Substitutions in a nanobody directed at a predicted Mycoplasma mobile phosphoesterase

A surface that mixes acids, lysines and exposed hydrophobic groups asks a binder to match opposite charges within a small area while replacing hydrogen bonds to water. This site on a predicted phosphoesterase from Mycoplasma mobile posed that problem for a nanobody. All structures and binding changes described here were computed, not observed.

Target sequence: MFHYFHKYLKLFSIIKIMETKKILIVARTYSNRKLLEEIIKKESPNFLIHAGNHEEEIGYMEKYFNQFVNGENDNFDTDLSKIFNVFNFSFHLESNLNLIKITRSNIEKYTSDLAIKSGSKFFIFSNSDEPSVKNEGTIFILNPGSIVKSVWNKFIGSYILVFINGESISVFLKNI

Starting nanobody: EVQLVESGGGLVQAGGSLRLSCVASGIIASNSRLAWYRQPPGNERDWVATIQGDRTRYADSVKGRFTVSRDNAKNTLYLQMNSLEPEDTATYYCWDKDNNIWGQGTLVTVSS

Co-folded model of the target and the binder:
């Protein structure tokens, strides 16, 4: 009796500890559904975030993304700034529409200051096709870039994966 | 741990009405982002409606027939479903988008 009970408790503990959660963060998909859906299938994420410039209808976004904001040329109203909790961490997702008036020379300072003020573990934004991953003390500042190759800036397409296993965090900038 | 529990599902004839409830075990902030989703048999989960404060949004397939509402004093989210059709048959889930908490679901079956 209690031998089986102990085995179940141990298995439950191992499953809970070893359960890795994968977060896919994309932006600037520009209605490229085929490419986006291939990335989703490849990565099989537990949670999907879109940082804007999707050019999709709300039904499509709600079907594929757990959290999203709108960017330029996105056709419906949603909050431009979202704070939410997933897998025991706080996320701040900021639309480029709140950043559009900030100069290129000031954008790094502005986003860093906003991330610190937010108090979230992750700050996510998208202001261009150029990706970046920064760790400022205890805060990750994440810009996934665009999944679409940019001929002008020679970016080959990118997205971000965040892996969470309990309190352990790994962040990867992925090229397509 | 906050839990969400759906109720009010059942068997109903086409043209009929049902009201679903989603009760939270903790306080729901008045500006929380709350949603209803549904999963038809053998299909993927689809969006139905979202409410945040006084703002509501609906999938095209349910506009004019379904109404989402909330009672903050009771920590309860509602979905009033009118003019039900067989394609509305699904398990209905509520979701606290801010905390990523899903309910267990309530089955709605609409017979022709």
């Amino acid at each position: 009796m209690f031998h089986y009970f102990h085995k179940y408790l141990k298995l439950f503990s191992i499953i809970k500890i070893m359960e890795t959660k994968k977060i896919l963060i994309v932006a600037r998909t520009y209605s490229n559904r085929k490419l986006l859906e291939e990335i989703i299938k490849k990565e099989s994420p537990n949670f999907l975030i879109h940082a804007g410039n999707h050019e999709e209808e709300i039904g499509y976004m709600e079907k594929y993304f757990n959290q999203f904001v709108n960017g330029e040329n996105d056709n419906f109203d949603t909050d431009l700034s979202k704070i939410f909790n997933v897998f025991n961490f706080s996320f701040h997702l900021e639309s480029n529409l709140n950043l559009i008036k900030i100069t290129r020379s000031n954008i790094e300072k502005y986003t860093s200051d906003l991330a610190i003020k937010s108090g979230s573990k992750f700050f996510i934004f998208s202001n261009s096709d150029e990706p970046s991953v920064k760790n400022e003390g205890t805060i990750f500042i994440l810009n996934p870039g665009s999944i679409v190759k940019s001929v002008w800036n020679k970016f080959i397409g990118s997205y971000i994966l965040v892996f969470i296993n309990g309190e352990s965090i790994s962040v990867f900038l992925k090229n397509i | 741990e906050v839990q969400l529990v759906e109720s009010g599902g059942g068997l109903v004839q086409a043209g009929g009405s049902l009201r679903l409830s989603c009760v939270a075990s903790g306080i729901i902030a008045s500006n929380s982002r709350l949603a209803w989703y549904r999963q038809p048999p053998g299909n993927e989960r689809d969006w139905v409606a979202t409410i945040q404060g006084d703002r509501t949004r609906y999938a095209d397939s349910v506009k004019g027939r379904f109404t989402v509402s909330r009672d903050n004093a009771k920590n309860t989210l509602y979905l009033q479903m009118n003019s039900l059709e067989p394609e509305d048959t699904a398990t209905y889930y509520c979701w606290d988008k801010d905390n990523n908490i899903w309910g267990q679901g309530t089955l709605v079956t609409v017979s022709s």

Numbering ran sequentially along each chain, not by an antibody scheme. Initially, binder Arg33 in CDR1 and Gln52 and Arg55 in CDR2 converged on target Asp79. In the framework, Trp47 covered target Ile58, Gly59 and Glu62, while Tyr37 bonded to target Glu62 and Glu44 paired with target Lys63. CDR3 added a salt bridge from Lys97 to target Glu62. Each round modified the parent, the best design so far.

In round 1, serine in place of Asp54 with tyrosine in place of Arg57, both in CDR2, was likely a setback. Position 54 had no lasting contact either way. Tyr57 kept arginine's packing on target Ile58 and bond to the Asp77 backbone, but no longer packed against Asp77. Binder Arg33 also lost its salt bridge, a possible cost.

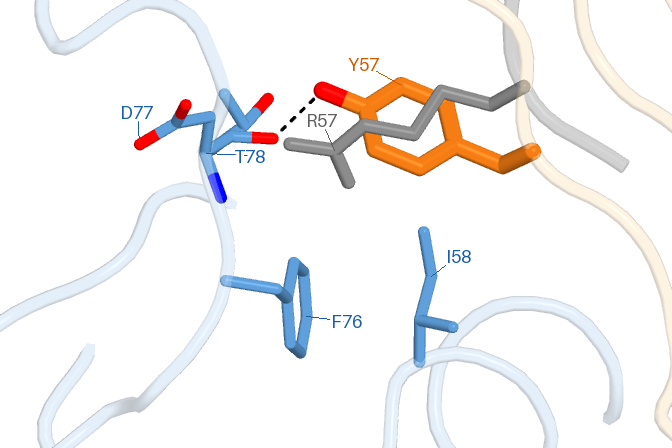
Tyrosine (orange) in place of Arg57 (gray), with target Ile58, Phe76, Asp77 and Thr78 (blue). In every panel, a dashed line is a polar contact in that particular model; some don't hold up in repeat predictions, and the text doesn't count them.

In round 2, glutamate in place of Gln52 with asparagine in place of CDR3's Asp98 left predicted affinity about unchanged. Glu52 paired with target Lys82 but faced the like charge of Asp79, and binder Arg33 switched to target Glu62. Position 98 traded a backbone bond with target Asn85 for a bond to Gln67. Gains and losses apparently cancelled.

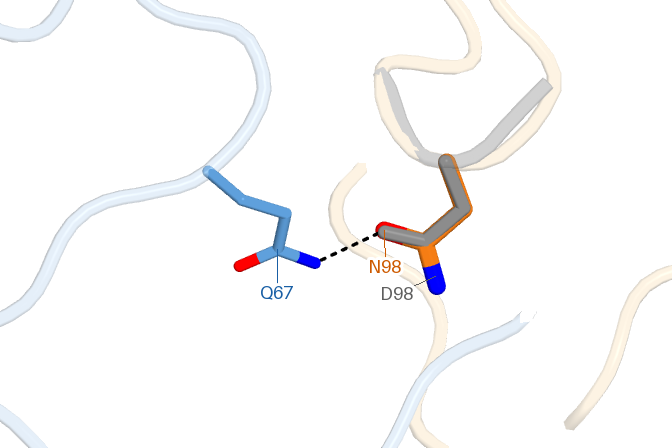
Asparagine in place of Asp98 near target Gln67, with the old binder laid onto the new pose.

The takeaway from round 3, lysine in place of Arg57 with isoleucine in place of Asp98, was that predicted binding deteriorated sharply. The original residues had bonded to the target backbone at Asp77 and Asn85. The variant could not be placed reliably, leaving the cause unresolved.

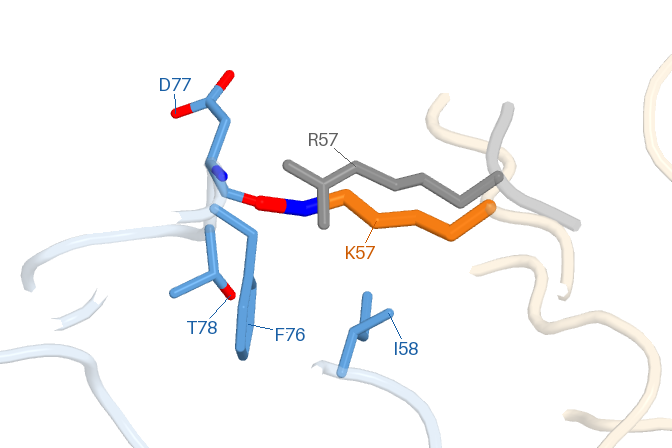
Lysine in place of Arg57, with target Ile58, Phe76, Asp77 and Thr78.

With leucine in place of Arg33 and serine in place of CDR3's Asn99 in round 4, binding was expected to fall far below the parent's. No dependable pose emerged. Leucine could not have kept the salt bridge to target Asp79, and serine may have been too short to bond to target Asn85.

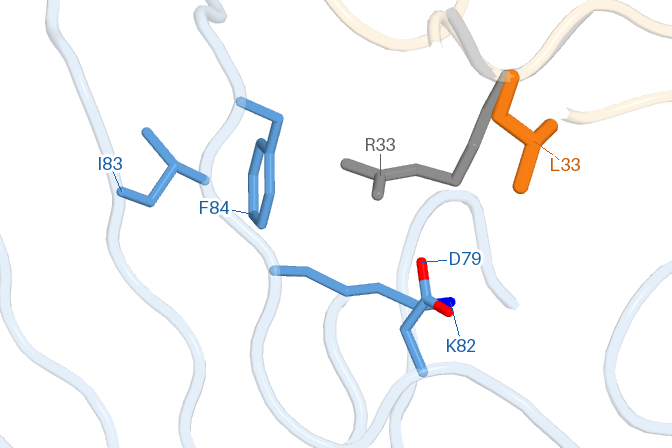
Leucine in place of Arg33, laid onto the parent's pose, with target Asp79, Lys82, Ile83 and Phe84.

Round 5 put glycine in place of Arg33 and lysine in place of Arg57, and the computed verdict was destabilizing. Gly33 gave up the contacts with target Asp79, Lys82 and Ile83, plausibly the larger loss, since Lys57 still reached target Ile58 and the Asp77 backbone.

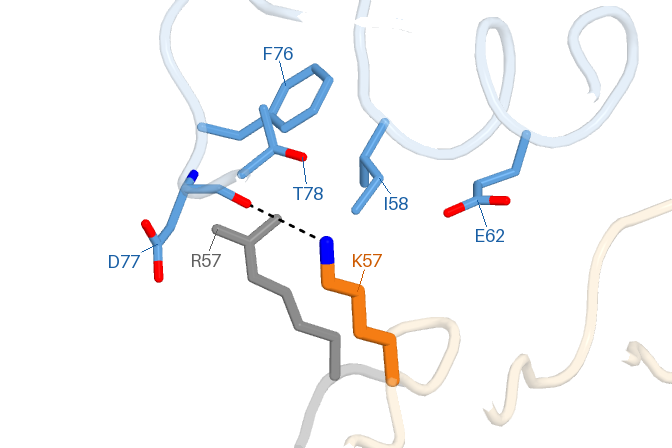
Lysine in place of Arg57, with target Ile58, Glu62, Asp77 and Thr78.

In round 6, glutamate in place of Gln52 with lysine in place of CDR3's Trp95 was likely an improvement, and the variant became the parent. Glu52 again paired with target Lys82, while binder Arg33 left target Asp79 to join binder Thr50 at target Glu62. Lys95 only grazed target Asn66, where tryptophan had packed. Round 2 had rearranged similarly without benefit, so the new pairings did not fully explain the gain.

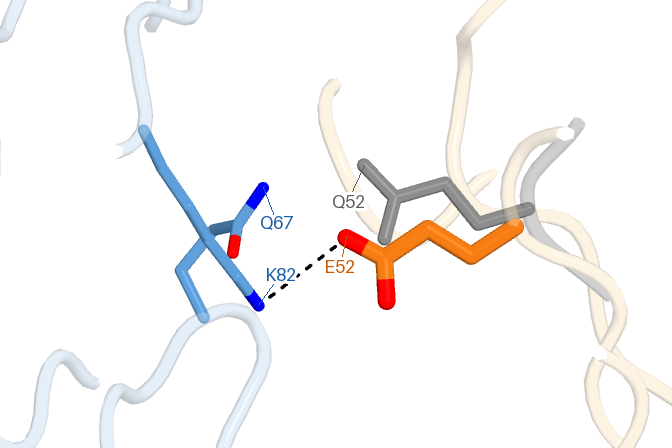
Glutamate in place of Gln52 near target Gln67 and Lys82, with the old binder laid onto the new pose.

In round 7, asparagine in place of Glu52 with leucine in place of Lys95 did not appreciably alter predicted affinity, and the parent stayed. Asn52 bonded to target Asp79 instead of Lys82, and Leu95 made no lasting contact. The pose shifted, breaking binder Arg33's salt bridge but restoring hydrogen bonds to target Glu62, Gln67 and Asn85, perhaps in compensation.

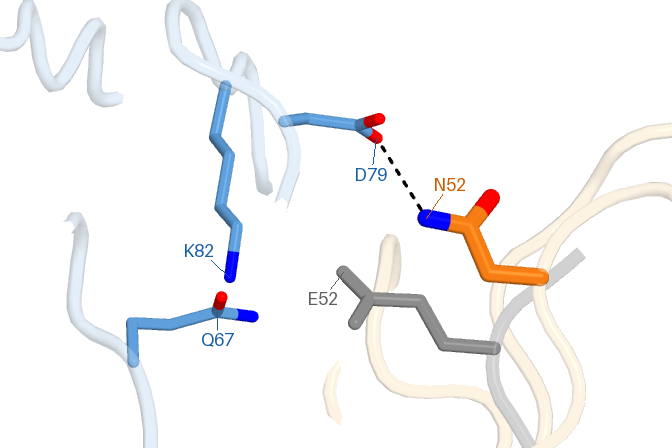
Asparagine in place of Glu52, with target Gln67, Asp79 and Lys82.

For valine in place of Arg55 with glutamine in place of Lys97, in round 8, the upshot was much poorer predicted binding. No trustworthy pose was found. Both substitutions removed positive charges, which had served target Asp77 and Asp79 on one side and Glu62 on the other.

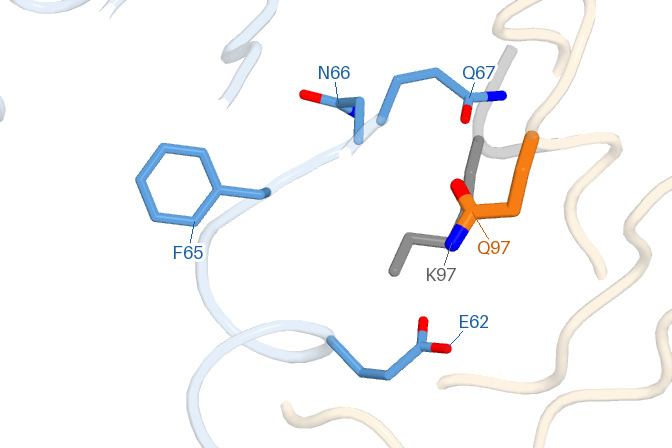
Glutamine in place of Lys97, with target Glu62, Phe65, Asn66 and Gln67.

Once round 9 put asparagine in place of both Arg57 and Asp98, binding was expected to rise above the parent's, and both were carried forward. Asn57 still packed against target Ile58 but shed arginine's polar links to target Glu62, Asp77 and Thr78. Position 98 kept its bond to target Gln67. These contacts did not account for the gain.

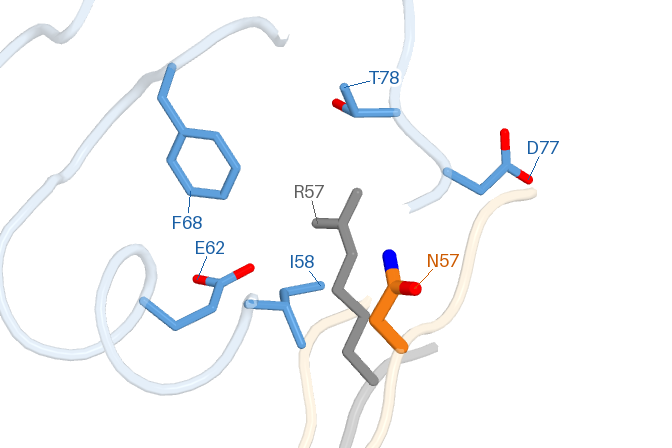
Asparagine in place of Arg57, with target Ile58, Glu62, Asp77 and Thr78.

Round 10, tyrosine in place of CDR1's Asn31 with aspartate in place of Asn57, was computed to be destabilizing. Tyr31 lost a glancing contact with target Ile83. Asp57 stayed against target Ile58, but its charge may have suited the acidic surroundings poorly, and binder Arg55 lost its salt bridge to target Asp79.

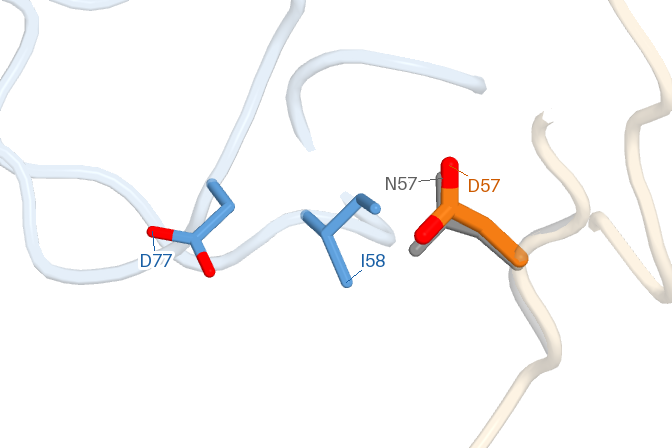
Aspartate in place of Asn57, with target Ile58 and Asp77.

In round 11, tyrosine in place of both Glu52 and Lys97 was likely a major setback. The pose was uncertain, but neutral rings could not have reproduced the salt bridges to target Lys82 and Glu62.

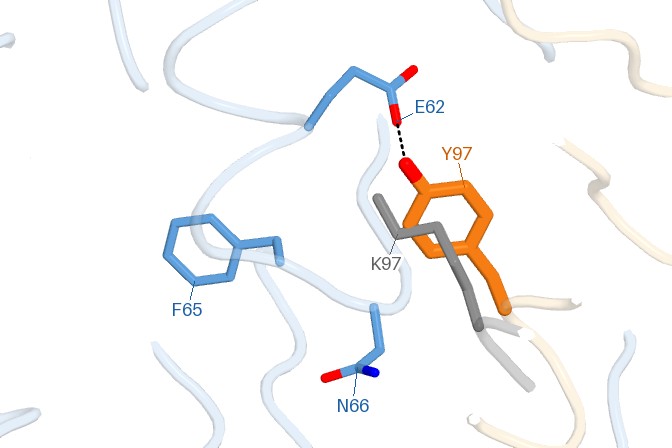
Tyrosine in place of Lys97, with target Glu62, Phe65 and Asn66.

In round 12, tyrosine in place of Glu52 with threonine in place of Asn98 greatly decreased predicted affinity. In a shifted pose, Tyr52 engaged target Asp79 instead of Lys82, and Thr98 merely brushed target Gln67 and nearby residues. The new contacts seemed a poor exchange for the parent's salt bridge and hydrogen bond.

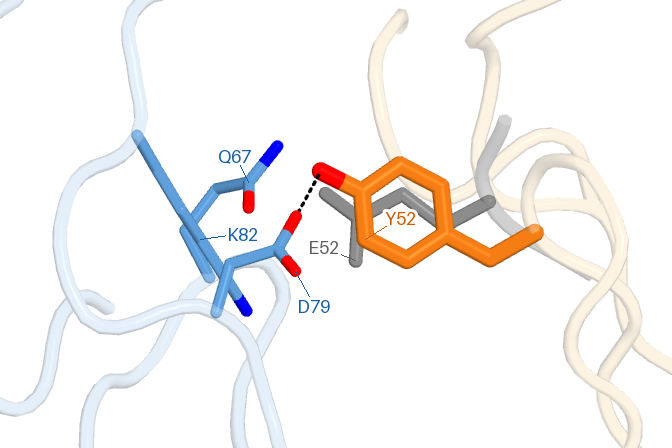
Tyrosine in place of Glu52, with target Gln67, Asp79 and Lys82.

The takeaway from round 13, glutamine in place of Glu52 with lysine in place of Arg55, was a steep decline in modelled binding. Gln52 let go of target Lys82, and Lys55 kept the salt bridge to target Asp79 without packing against Asp77 and Thr78. Even conservative substitutions appeared to remove useful charge and shape.

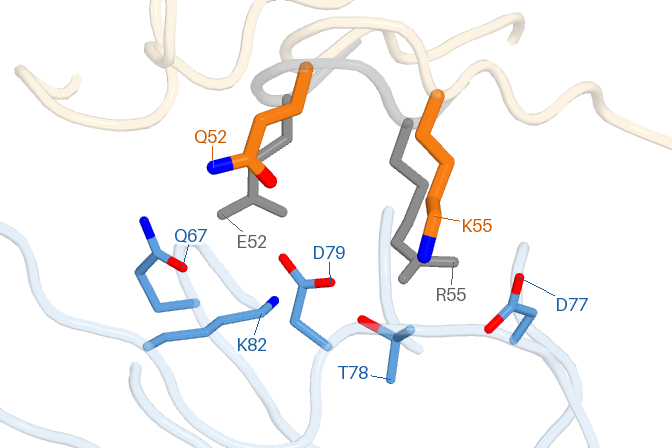
Lysine in place of Arg55 and glutamine in place of Glu52, with target Asp77, Thr78, Asp79 and Lys82.

With tyrosine in place of Asn31 and asparagine in place of Arg33 in round 14, binding was expected to decrease relative to the parent. Tyr31 again found no steady partner. Asn33 retained a bond to the target Asn66 backbone but lost target Glu62 and Phe68, presumably for want of charge and reach.

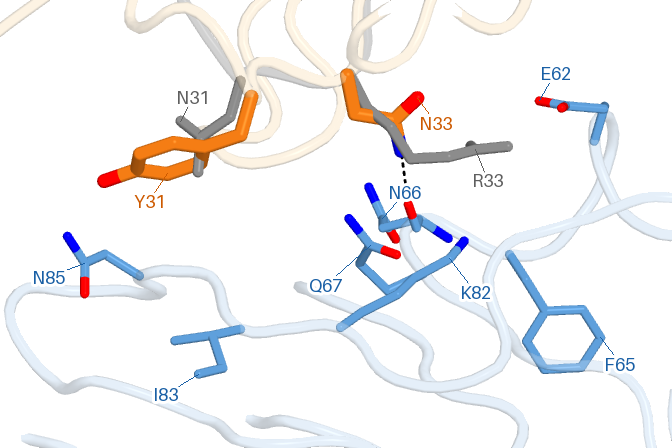
Asparagine in place of Arg33 and tyrosine in place of Asn31, with target Glu62, Asn66, Lys82 and Ile83.

Round 15 put valine in place of CDR2's Thr50 and tyrosine in place of Arg55; the computed verdict was neutral, and neither was kept. Val50 packed against target Glu62 without threonine's hydrogen bond. Tyr55 preserved packing on target Asp77 and Thr78 and added a bond to the Asp77 backbone, possibly offsetting the lost salt bridge.

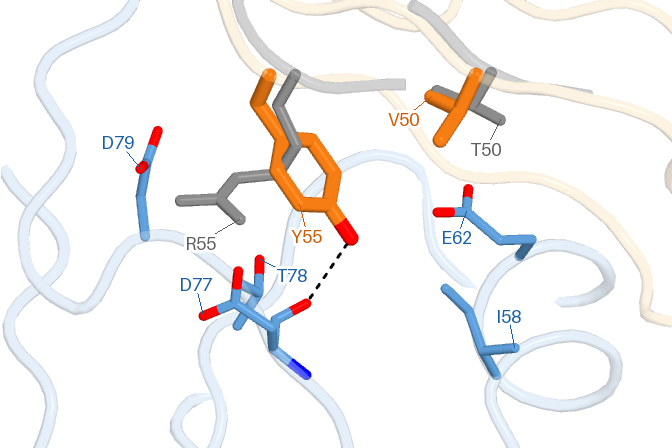
Tyrosine in place of Arg55 and valine in place of Thr50, with target Glu62, Asp77, Thr78 and Asp79.

In round 16, arginine in place of Glu52 with leucine in place of Lys97 was likely a severe setback. No reliable pose resulted. In the parent's geometry, arginine would have faced the like charge of target Lys82, and leucine could not have supplied lysine's side-chain bonds to target Glu62 and Phe65.

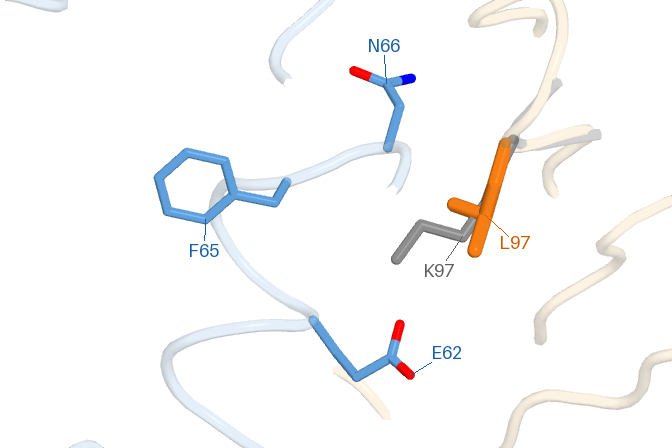
Leucine in place of Lys97, laid onto the parent's pose, with target Glu62, Phe65 and Asn66.

In round 17, glutamate in place of Thr50 with threonine in place of Arg55 sharply lowered predicted affinity and left the pose in doubt. Glu50 may have repelled target Glu62, while Thr55 lacked the charge and length that had engaged the target loop from Asp77 to Asp79.

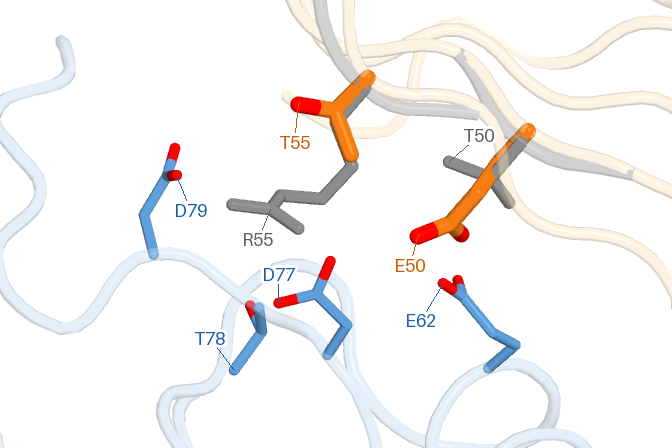
Threonine in place of Arg55 and glutamate in place of Thr50, laid onto the parent's pose, with target Glu62, Asp77, Thr78 and Asp79.

For round 18, tyrosine in place of Asn57 with arginine in place of Asn99, the upshot was improved predicted binding, and both were kept. Tyr57 stayed against target Ile58 and regained the bond to the Asp77 backbone, while binder Glu52 no longer crowded target Asp79. Position 99 had no steady contact before or after. Neither substitution could be credited alone, particularly as Tyr57 had featured in the setback of round 1.

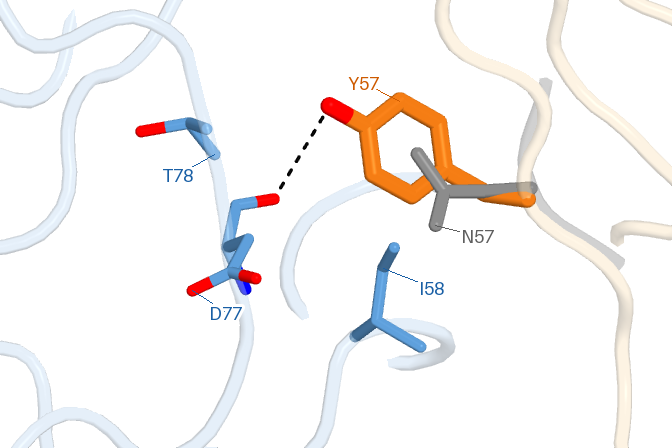
Tyrosine in place of Asn57, with target Ile58, Asp77 and Thr78.

This variant, carrying Glu52, Tyr57, Lys95, Asn98 and Arg99, was the best overall. It was predicted to bind far better than the starting nanobody, through a confidently modelled interface.

Final nanobody: EVQLVESGGGLVQAGGSLRLSCVASGIIASNSRLAWYRQPPGNERDWVATIEGDRTYYADSVKGRFTVSRDNAKNTLYLQMNSLEPEDTATYYCKDKNRNIWGQGTLVTVSS

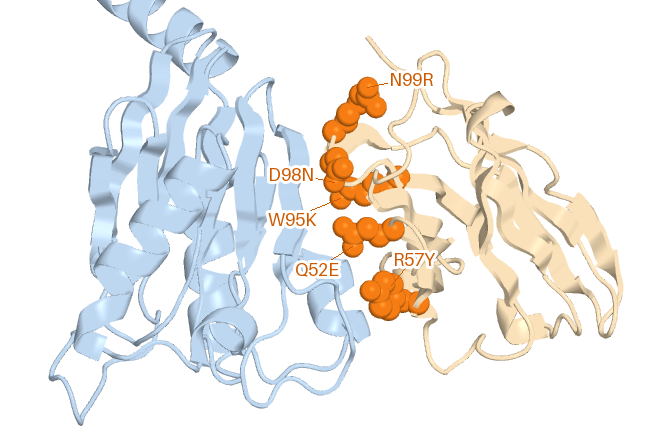
The final complex, with the target pale blue, the binder pale orange and side chains that differ from the start as orange spheres.

The predictions favored charges matched locally: binder Arg33 and Lys97 at target Glu62, binder Glu52 at target Lys82, and binder Arg55 at target Asp79. They accepted a small uncharged residue at binder position 50 and a large one, arginine or tyrosine, at 55. The better designs set an uncharged residue at 57 against target Ile58 and a hydrogen-bonding one at 98 against target Gln67. Binder Tyr37, Glu44, Trp47 and Asn100 also supported the interface but were never varied, and Lys95 and Arg99 had no clear contact role. Although paired substitutions left individual effects uncertain, the predictions disfavored neutralizing binder positions 33 or 97, placing acids at 50 or 57, shortening 55, putting tyrosine or arginine at 52, and using a beta-branched side chain at 98.